Fitting a minibinder to a putative pre-16S rRNA nuclease

A phenylalanine on one strand of the target meets side chains from both helices of a 77-residue minibinder. The target is a putative pre-16S rRNA nuclease from unclassified Candidatus Melainabacteria, and the sequence may cover just one domain. Every structure and outcome here is computed, and none is measured.

Target sequence: MGSILSIDYGTKRIGLAISDPSRIFAFPCGVIQNKDLNNVLSYISKLVTDREIDLVIVGMPYNMNSDNGLRELKGEMAKTVEVFVKKLKEVIKVSVEIVDERLSSFAAEEKLKERGISLRDSKGFIDQEAARLLLEEFIQKIKET

Starting binder: SEALERLYERQARFFEQELEQFREQAPEMPEEAQEIELERYERAQEEFFERLERMLRRENGGGPFPLARRFRRRFLR

Predicted starting complex, target first:
Amino acid sequence: MGSILSIDYGTKRIGLAISDPSRIFAFPCGVIQNKDLNNVLSYISKLVTDREIDLVIVGMPYNMNSDNGLRELKGEMAKTVEVFVKKLKEVIKVSVEIVDERLSSFAAEEKLKERGISLRDSKGFIDQEAARLLLEEFIQKIKET
Amino acid sequence: SEALERLYERQARFFEQELEQFREQAPEMPEEAQEIELERYERAQEEFFERLERMLRRENGGGPFPLARRFRRRFLR
Repeated sequence: MGSILSIDYGTKRIGLAISDPSRIFAFPCGVIQNKDLNNVLSYISKLVTDREIDLVIVGMPYNMNSDNGLRELKGEMAKTVEVFVKKLKEVIKVSVEIVDERLSSFAAEEKLKERGISLRDSKGFIDQEAARLLLEEFIQKIKET
Repeated sequence: SEALERLYERQARFFEQELEQFREQAPEMPEEAQEIELERYERAQEEFFERLERMLRRENGGGPFPLARRFRRRFLR
């Protein structure tokens, strides 16, 4: 059983987080500038090999709106994530799961604000924390089964 | 046991990699982010040590824990 890689896919930046091999803890694992899909896929493929990752999870972003908590995934963003996951599956040999997540980026922002960290996060700390929170929630869910 | 030794070695390697990466990135991080990450690593190491001790106690019925001692020396004070 190896580590889990969590991906917070965004149009400008992609946040990464990784679990320990025992799948107990979640840690930030970097940020990729989302400018060239082939470079993104190469980076993730190398990371999967180098860090002995056995499972990749990819968060599906949601827009917050005023409609009673229901969220419709934007067709363009959902399609973009699905294309990314499809391409990623072509270059890595480990399982890739899409995980529905609400508020991960919002929760990351609030957590960092409480610690005084700037919202103008040029180093992707918000993106990494969102990926870490997604992973932490996933780990909790698999423990409960 | 051999299974517990493999678990220890994989986990130890993971923490070494994460701490090395953290040390390389820390000068470029906001001070608050550095504190959050360091605290997270320290807590994770302690919790894994406790988990390892419990597994070894179950397996050996309270016998000596050389793997736990190696982990403690390597990552805990």

That phenylalanine is the target's F27, initially touched by the binder's F14, R40, Y41 and A44. The binder's first helix also reaches the target's D20–S22 loop and R51, while its second meets the target's F25, R115, I117, E129 and R132. Changes are always made in the binder, and each mutant is compared with its parent, the best design so far.

1. Problem: True or false: Q21R, E32P and R51Q together change predicted binding very little. Solution: False; predicted binding deteriorates. The new R21 hydrogen-bonds to the backbone of target P28 and rests against C29. However, P32 gives up target I117, the binder's Q51 only grazes target I24, and Y41 leaves target F27. Proline may also strain the second helix, but no single change can be blamed.

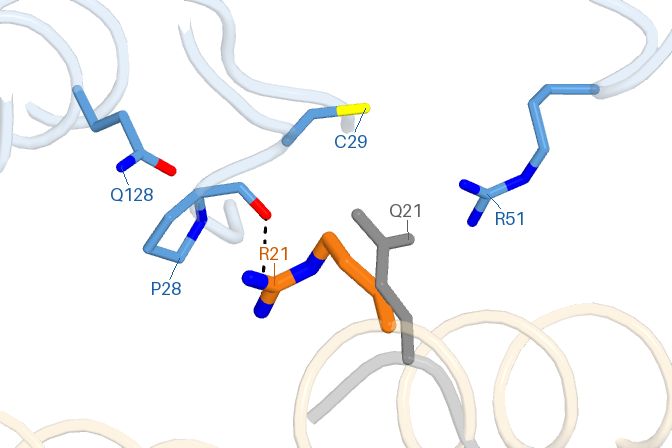
Q21R beside target P28, C29 and R51, with the old side chain gray, the new one orange and target residues blue. Here and below, any dashes link polar atoms that lie close in one sampled model; only those that persist from model to model count as bonds in the text.

2. Problem: Is E32D a predicted upgrade over the parent? Solution: No, it is a downgrade. Both acids lie against target I117, so the contacts do not explain the loss. Aspartate is less comfortable in a helix than glutamate, which may matter here.

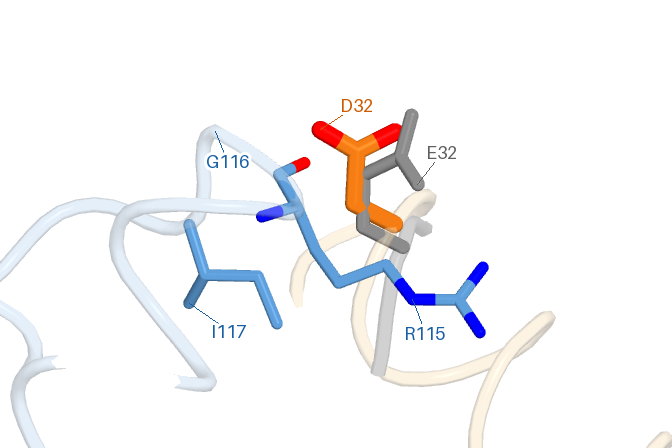
E32D near target R115, G116 and I117.

3. Problem: Should the R40Q mutant bind worse than the parent? Solution: Yes, it is predicted to bind worse. From the second helix, R40 lies against target F27 and R132 and forms a salt bridge with E129. The mutant cannot be placed reliably, so its contacts are unknown. Glutamine lacks arginine's reach and charged, flat tip, which this spot may need.

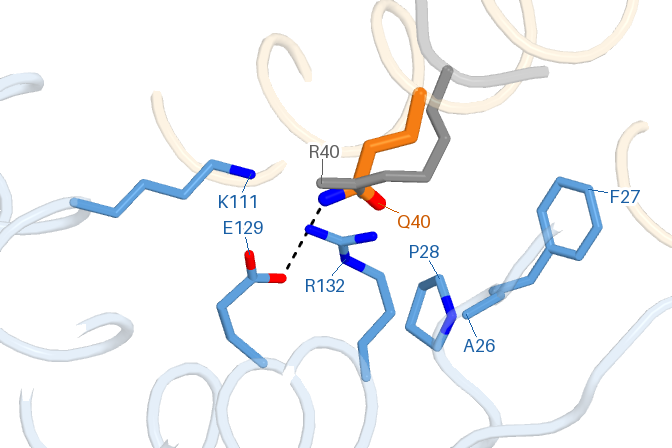
R40Q with target F27, E129 and R132.

4. Problem: Does Q11N make the binder stickier in the model? Solution: No, less sticky. On the first helix, Q11 hydrogen-bonds to target D20 and to both the side chain and backbone of S22. N11 touches P21 and retains a bond to S22, but loses D20 and the backbone bond. The shorter amide probably cannot span the loop as well.

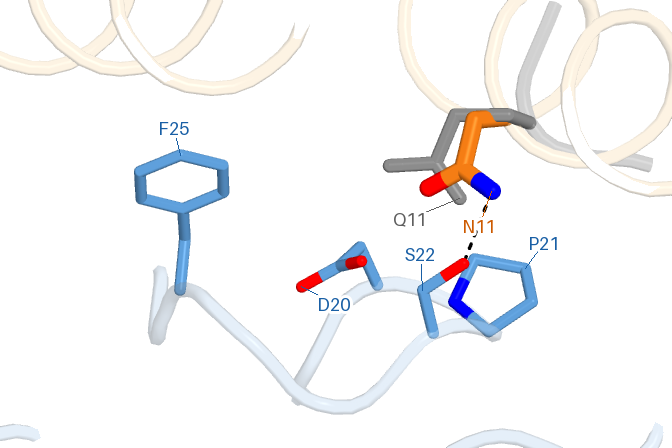
Q11N at target D20, P21 and S22.

5. Problem: True or false: Q11N, E18M and A44Y together change predicted binding very little. Solution: True. N11 again loses target D20. M18 trades a salt bridge with target R51 for nonpolar contact with I18 and F27. Y44 keeps alanine's contacts with target F25 and F27 and adds hydrogen bonds to R132 and the A26 backbone, while the binder's R40 leaves F27. Since Q11N alone is harmful, the other changes together appear to compensate.

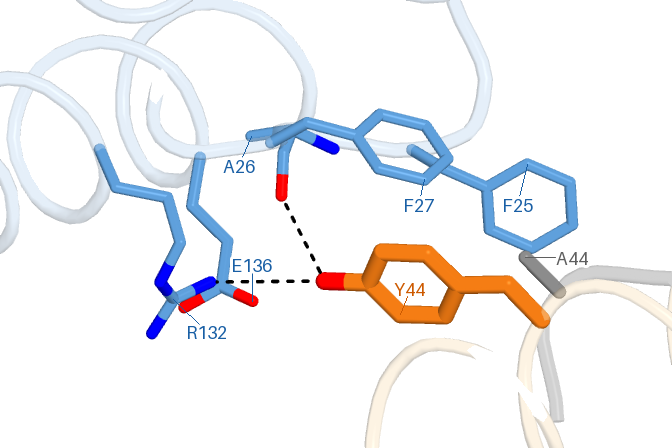
A44Y among target F25, A26, F27 and R132.

6. Problem: Is the combination of E37K, R40V and F48L a predicted upgrade? Solution: No, it is a large downgrade, with no dependable pose. In the parent, E37 touches target P28, R40 pairs with E129, and F48 brushes S22 and F25. Losing the arginine is a plausible cause given mutant 3, but all three changes may contribute.

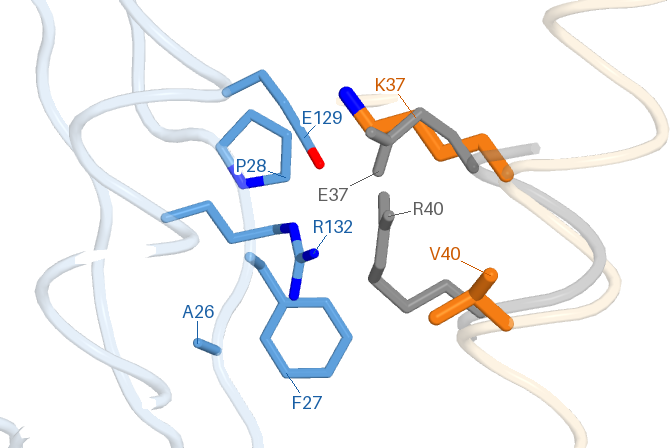
R40V and E37K, laid onto the earlier design's pose, near target F27, P28, E129 and R132.

7. Problem: Should Q11F bind worse than the parent? Solution: Yes, worse binding is predicted, and the pose is uncertain. A phenyl ring cannot replace glutamine's hydrogen bonds to target D20 and S22, which suggests that this loop prefers a polar partner.

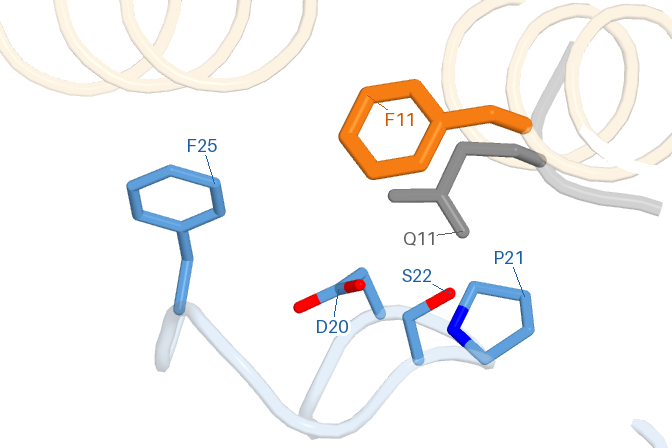
Q11F beside target D20, P21 and S22.

8. Problem: Do Q17N, E37K and E47D make the modelled binder stickier? Solution: No, less sticky. N17 loses glutamine's hydrogen bond to target R51, and K37 only skims target P28, although D47 still lies against F25. The binder's Q11 also loses a bond to target S22. Several weakened contacts may add up, but their shares cannot be separated.

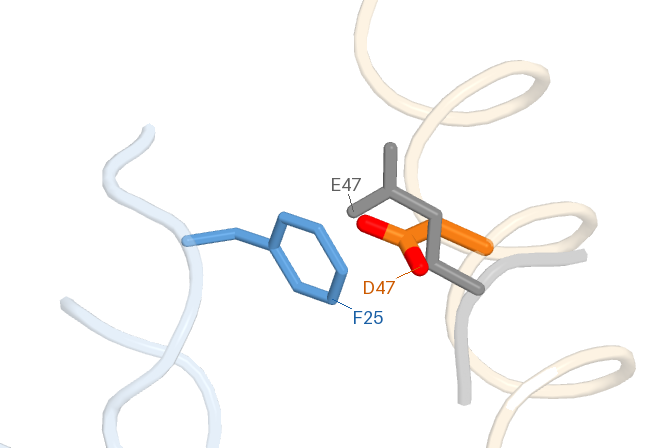
E47D next to target F25.

9. Problem: True or false: R10Q, M29F and R40Q together change predicted binding very little. Solution: False; predicted binding deteriorates. The parent's R10 meets target M1 and P21, M29 in the binder's loop lies against target F125, and R40 pairs with target E129. The mutant's placement is unreliable. R40Q is already harmful alone, so this says little about the other changes.

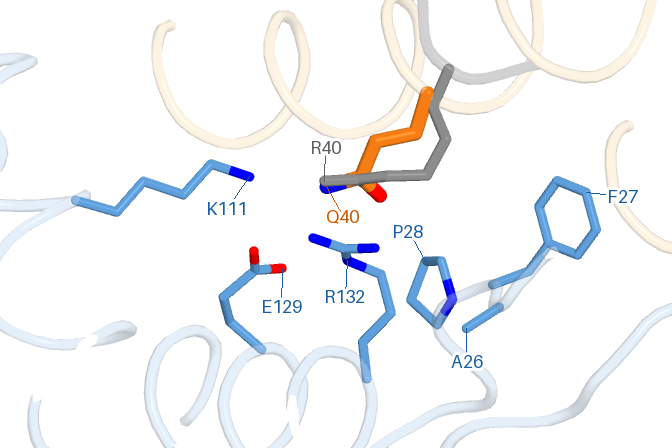
R40Q near target F27, K111, E129 and R132.

10. Problem: Is F48P a predicted upgrade? Solution: No, it is a downgrade, and the model finds no convincing pose. F48 makes only glancing contact with target S22 and F25. Proline within the second helix removes a backbone hydrogen bond, so distortion of the binder is a likelier cause than loss of the ring.

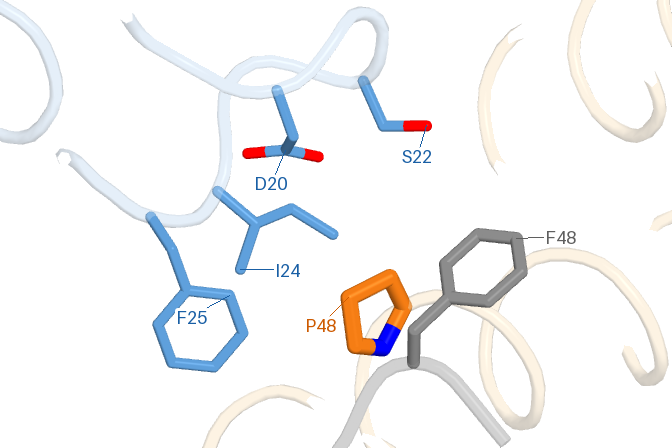
F48P near target D20, S22, I24 and F25.

11. Problem: Should E18Q bind worse than the parent? Solution: No, it is predicted to bind far better. E18 forms a salt bridge with target R51; Q18 hydrogen-bonds to that arginine and also lies against F27. Nearby, the binder's Q17 settles against target R51 and bonds to the D50 backbone, and Q21 bonds to the target's P28 backbone, although Y41 leaves F27. A neutral amide is probably easier to bury beside an aromatic ring than a charged acid. E18Q is carried forward into the new parent.

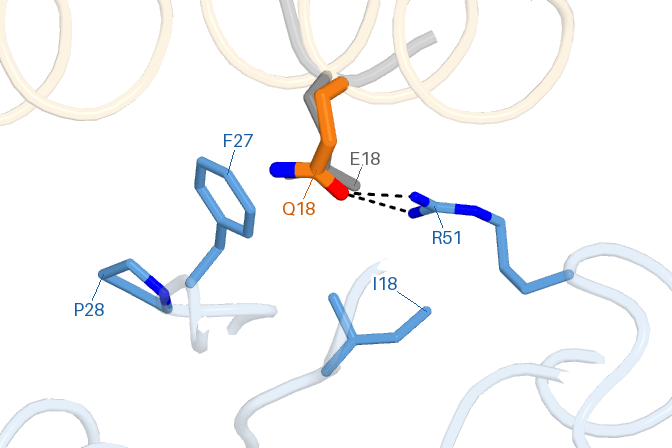
E18Q among target I18, F27, P28 and R51.

12. Problem: Does R40K make the binder stickier in the model? Solution: No, far less sticky. In this parent, R40 lies against target F27 and R132 without a salt bridge to E129. K40 makes that bridge but loses the packing, and the binder's Q17 loses target D50. New contacts from the binder's F15, Q18 and Y41 do not compensate. Positive charge alone is evidently insufficient; arginine's flat guanidinium group may fit these neighbours better.

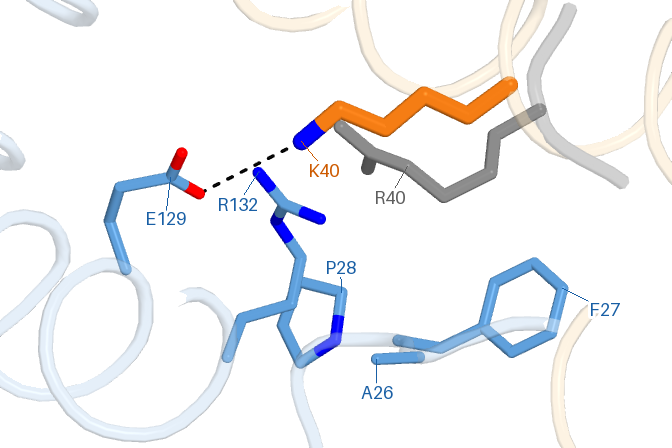
R40K with target F27, E129 and R132.

13. Problem: True or false: Q11N, R13K and F48S together change predicted binding very little. Solution: False; predicted binding deteriorates sharply. N11 loses its predecessor's bonds to target D20 and S22, while K13 preserves the salt bridge to target E52 and S48 gains a bond to D20. The binder's R10, Q17 and Q18 lose contacts with target P21, D50 and F27 respectively, despite new bonds elsewhere. Q11N is a suspect, but the size of the loss cannot be assigned to it.

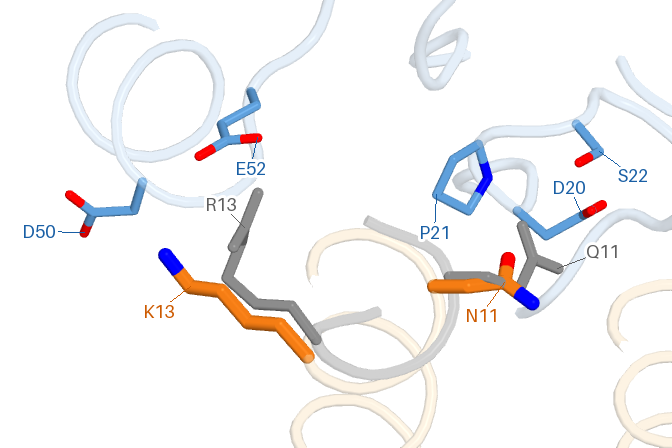
Q11N and R13K near target D20, P21, S22 and E52.

14. Problem: Is R10S a predicted upgrade? Solution: No, it is a sideways move. Serine loses arginine's hydrogen bond to the backbone of target M1 but still touches P21. That bond, at the very end of the target chain, seems to contribute little. The parent is retained.

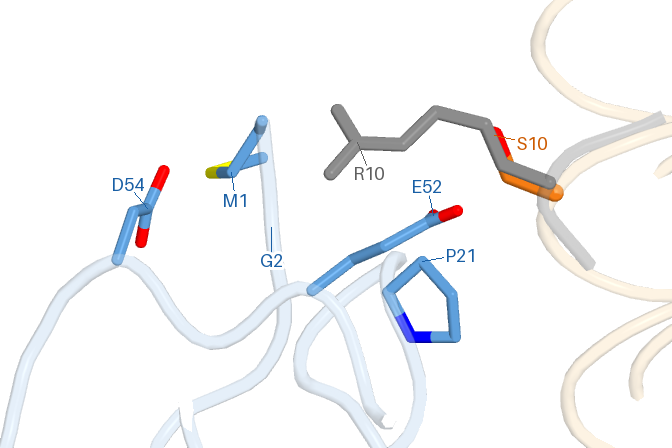
R10S near target M1, G2 and P21.

15. Problem: Should the mutant with L7M, Q11R and F48H bind worse than the parent? Solution: No, it should bind about the same. M7 loses leucine's faint contact with target S22. R11 keeps a bond to S22 and touches P21 but lets go of D20, which H48 now touches and hydrogen-bonds to. The histidine may take over part of glutamine's role, although S48 also reaches D20 in mutant 13 without rescuing it. The parent stays.

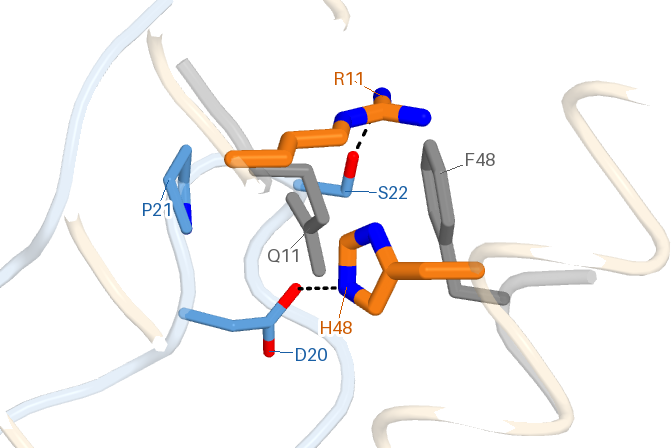
Q11R and F48H around target D20, P21 and S22.

16. Problem: Do L7V, Q21L and E37F make the modelled binder stickier? Solution: Yes, stickier. V7, like leucine, just brushes target S22. L21 keeps contact with target C29 but gives up bonds to R51 and the P28 backbone, and the binder's Q18 now bonds to that backbone. F37 meets target F27, where glutamate met P28. The binder's Y41 returns to F27 as R40 leaves it, and Q17 loses target D50. More nonpolar cover around F27 and C29 may explain the gain, though no change is isolated. All three are carried forward.

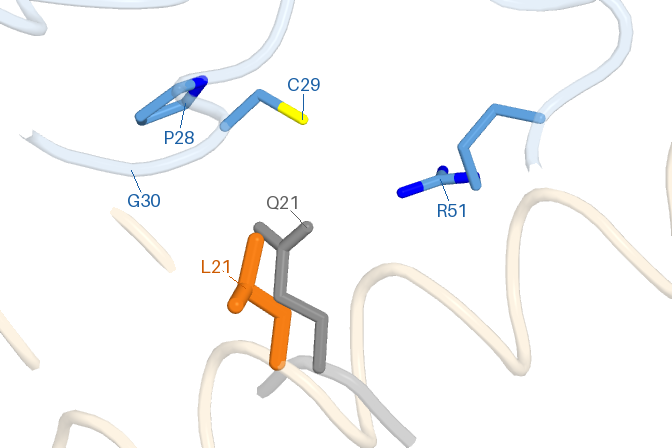
Q21L beside target P28, C29, G30 and R51.

17. Problem: True or false: F14Y, R40E and Y41F together change predicted binding very little. Solution: False; predicted binding deteriorates greatly, and no trustworthy pose emerges. The parent's F14 nestles against target I18 through P21 and F27, where an added hydroxyl might not fit. R40E puts an acid where arginine pairs with target E129, and Y41F strips the hydroxyl from a ring touching F27. The charge reversal is a likely contributor, but the causes remain entangled.

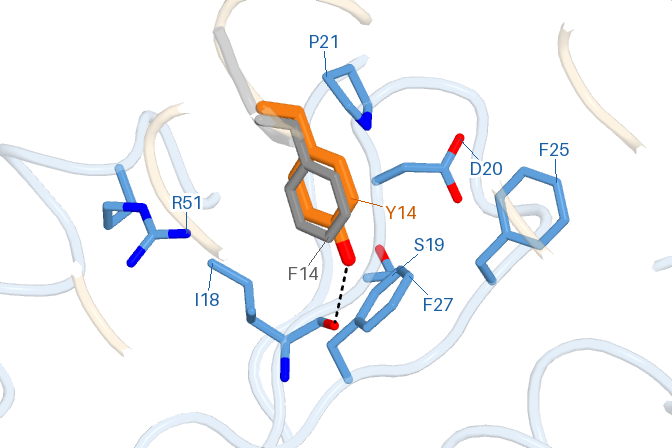
F14Y among target I18, S19, D20, P21 and F27.

18. Problem: Is the combination of E32M, E47Q and F48T a predicted upgrade? Solution: No, it is a sideways move. M32 keeps target I117 and adds R115, Q47 stays against target F25, and T48 has much less contact with F25 than phenylalanine does. The binder's F37 leaves target F27, and its R51 leaves target I24. Gains and losses may cancel, and the parent is retained.

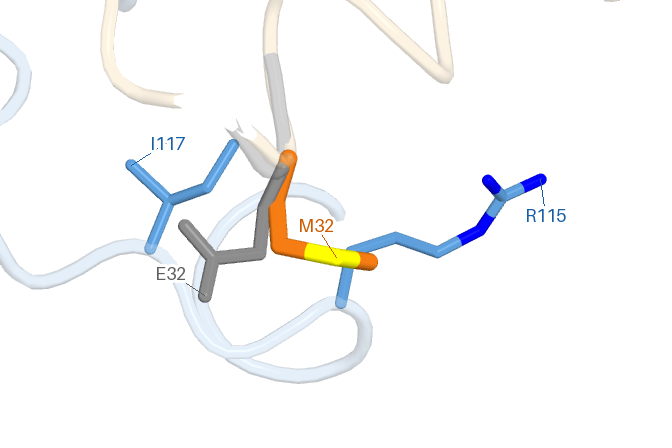
E32M against target R115 and I117.

The best design overall is mutant 16, which carries L7V, E18Q, Q21L and E37F. It is predicted to bind far better than the starting binder, and its interface is modelled with confidence.

Final binder: SEALERVYERQARFFEQQLELFREQAPEMPEEAQEIFLERYERAQEEFFERLERMLRRENGGGPFPLARRFRRRFLR

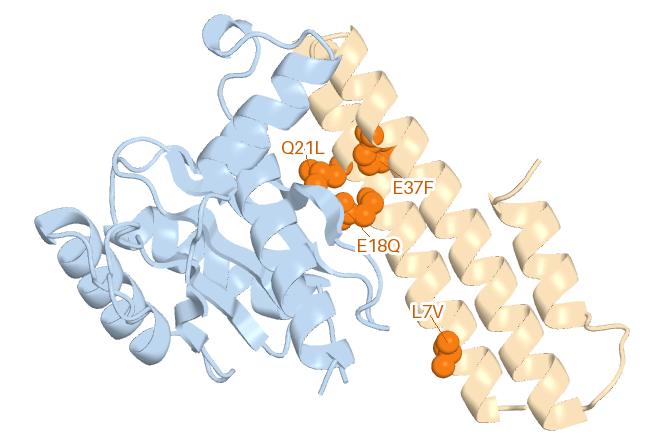
The final complex, with the target pale blue, the binder pale orange and side chains that differ from the start as orange spheres.

The predictions favor a binder that surrounds the target's F27 with uncharged side chains: aromatic rings at binder positions 14, 37 and 41, glutamine at 18 and alanine at 44. Glutamine at 18 has the clearest support, pairing contact with the ring with hydrogen bonds to target R51 and the P28 backbone. F37, and L21 against target C29, are supported only as part of a group, and F14 and Y41 are never varied alone.

Around that centre, the predictions favor arginine at binder position 40, facing target E129 and R132; every mutant that replaces it fares worse. Position 11 suits a long polar side chain, with glutamine reaching both target D20 and S22, and Q17 supplies a further bond to target R51. Binder position 10 accepts serine, while 32, 47 and 48 tolerate some changes in combination.

The predictions argue against an acid at binder position 18, even with its salt bridge, and against aspartate at 32, phenylalanine or an uncompensated asparagine at 11, and proline within the second helix. Even seemingly conservative swaps need care here: lysine at 40 keeps arginine's charge, yet its predicted binding is far worse.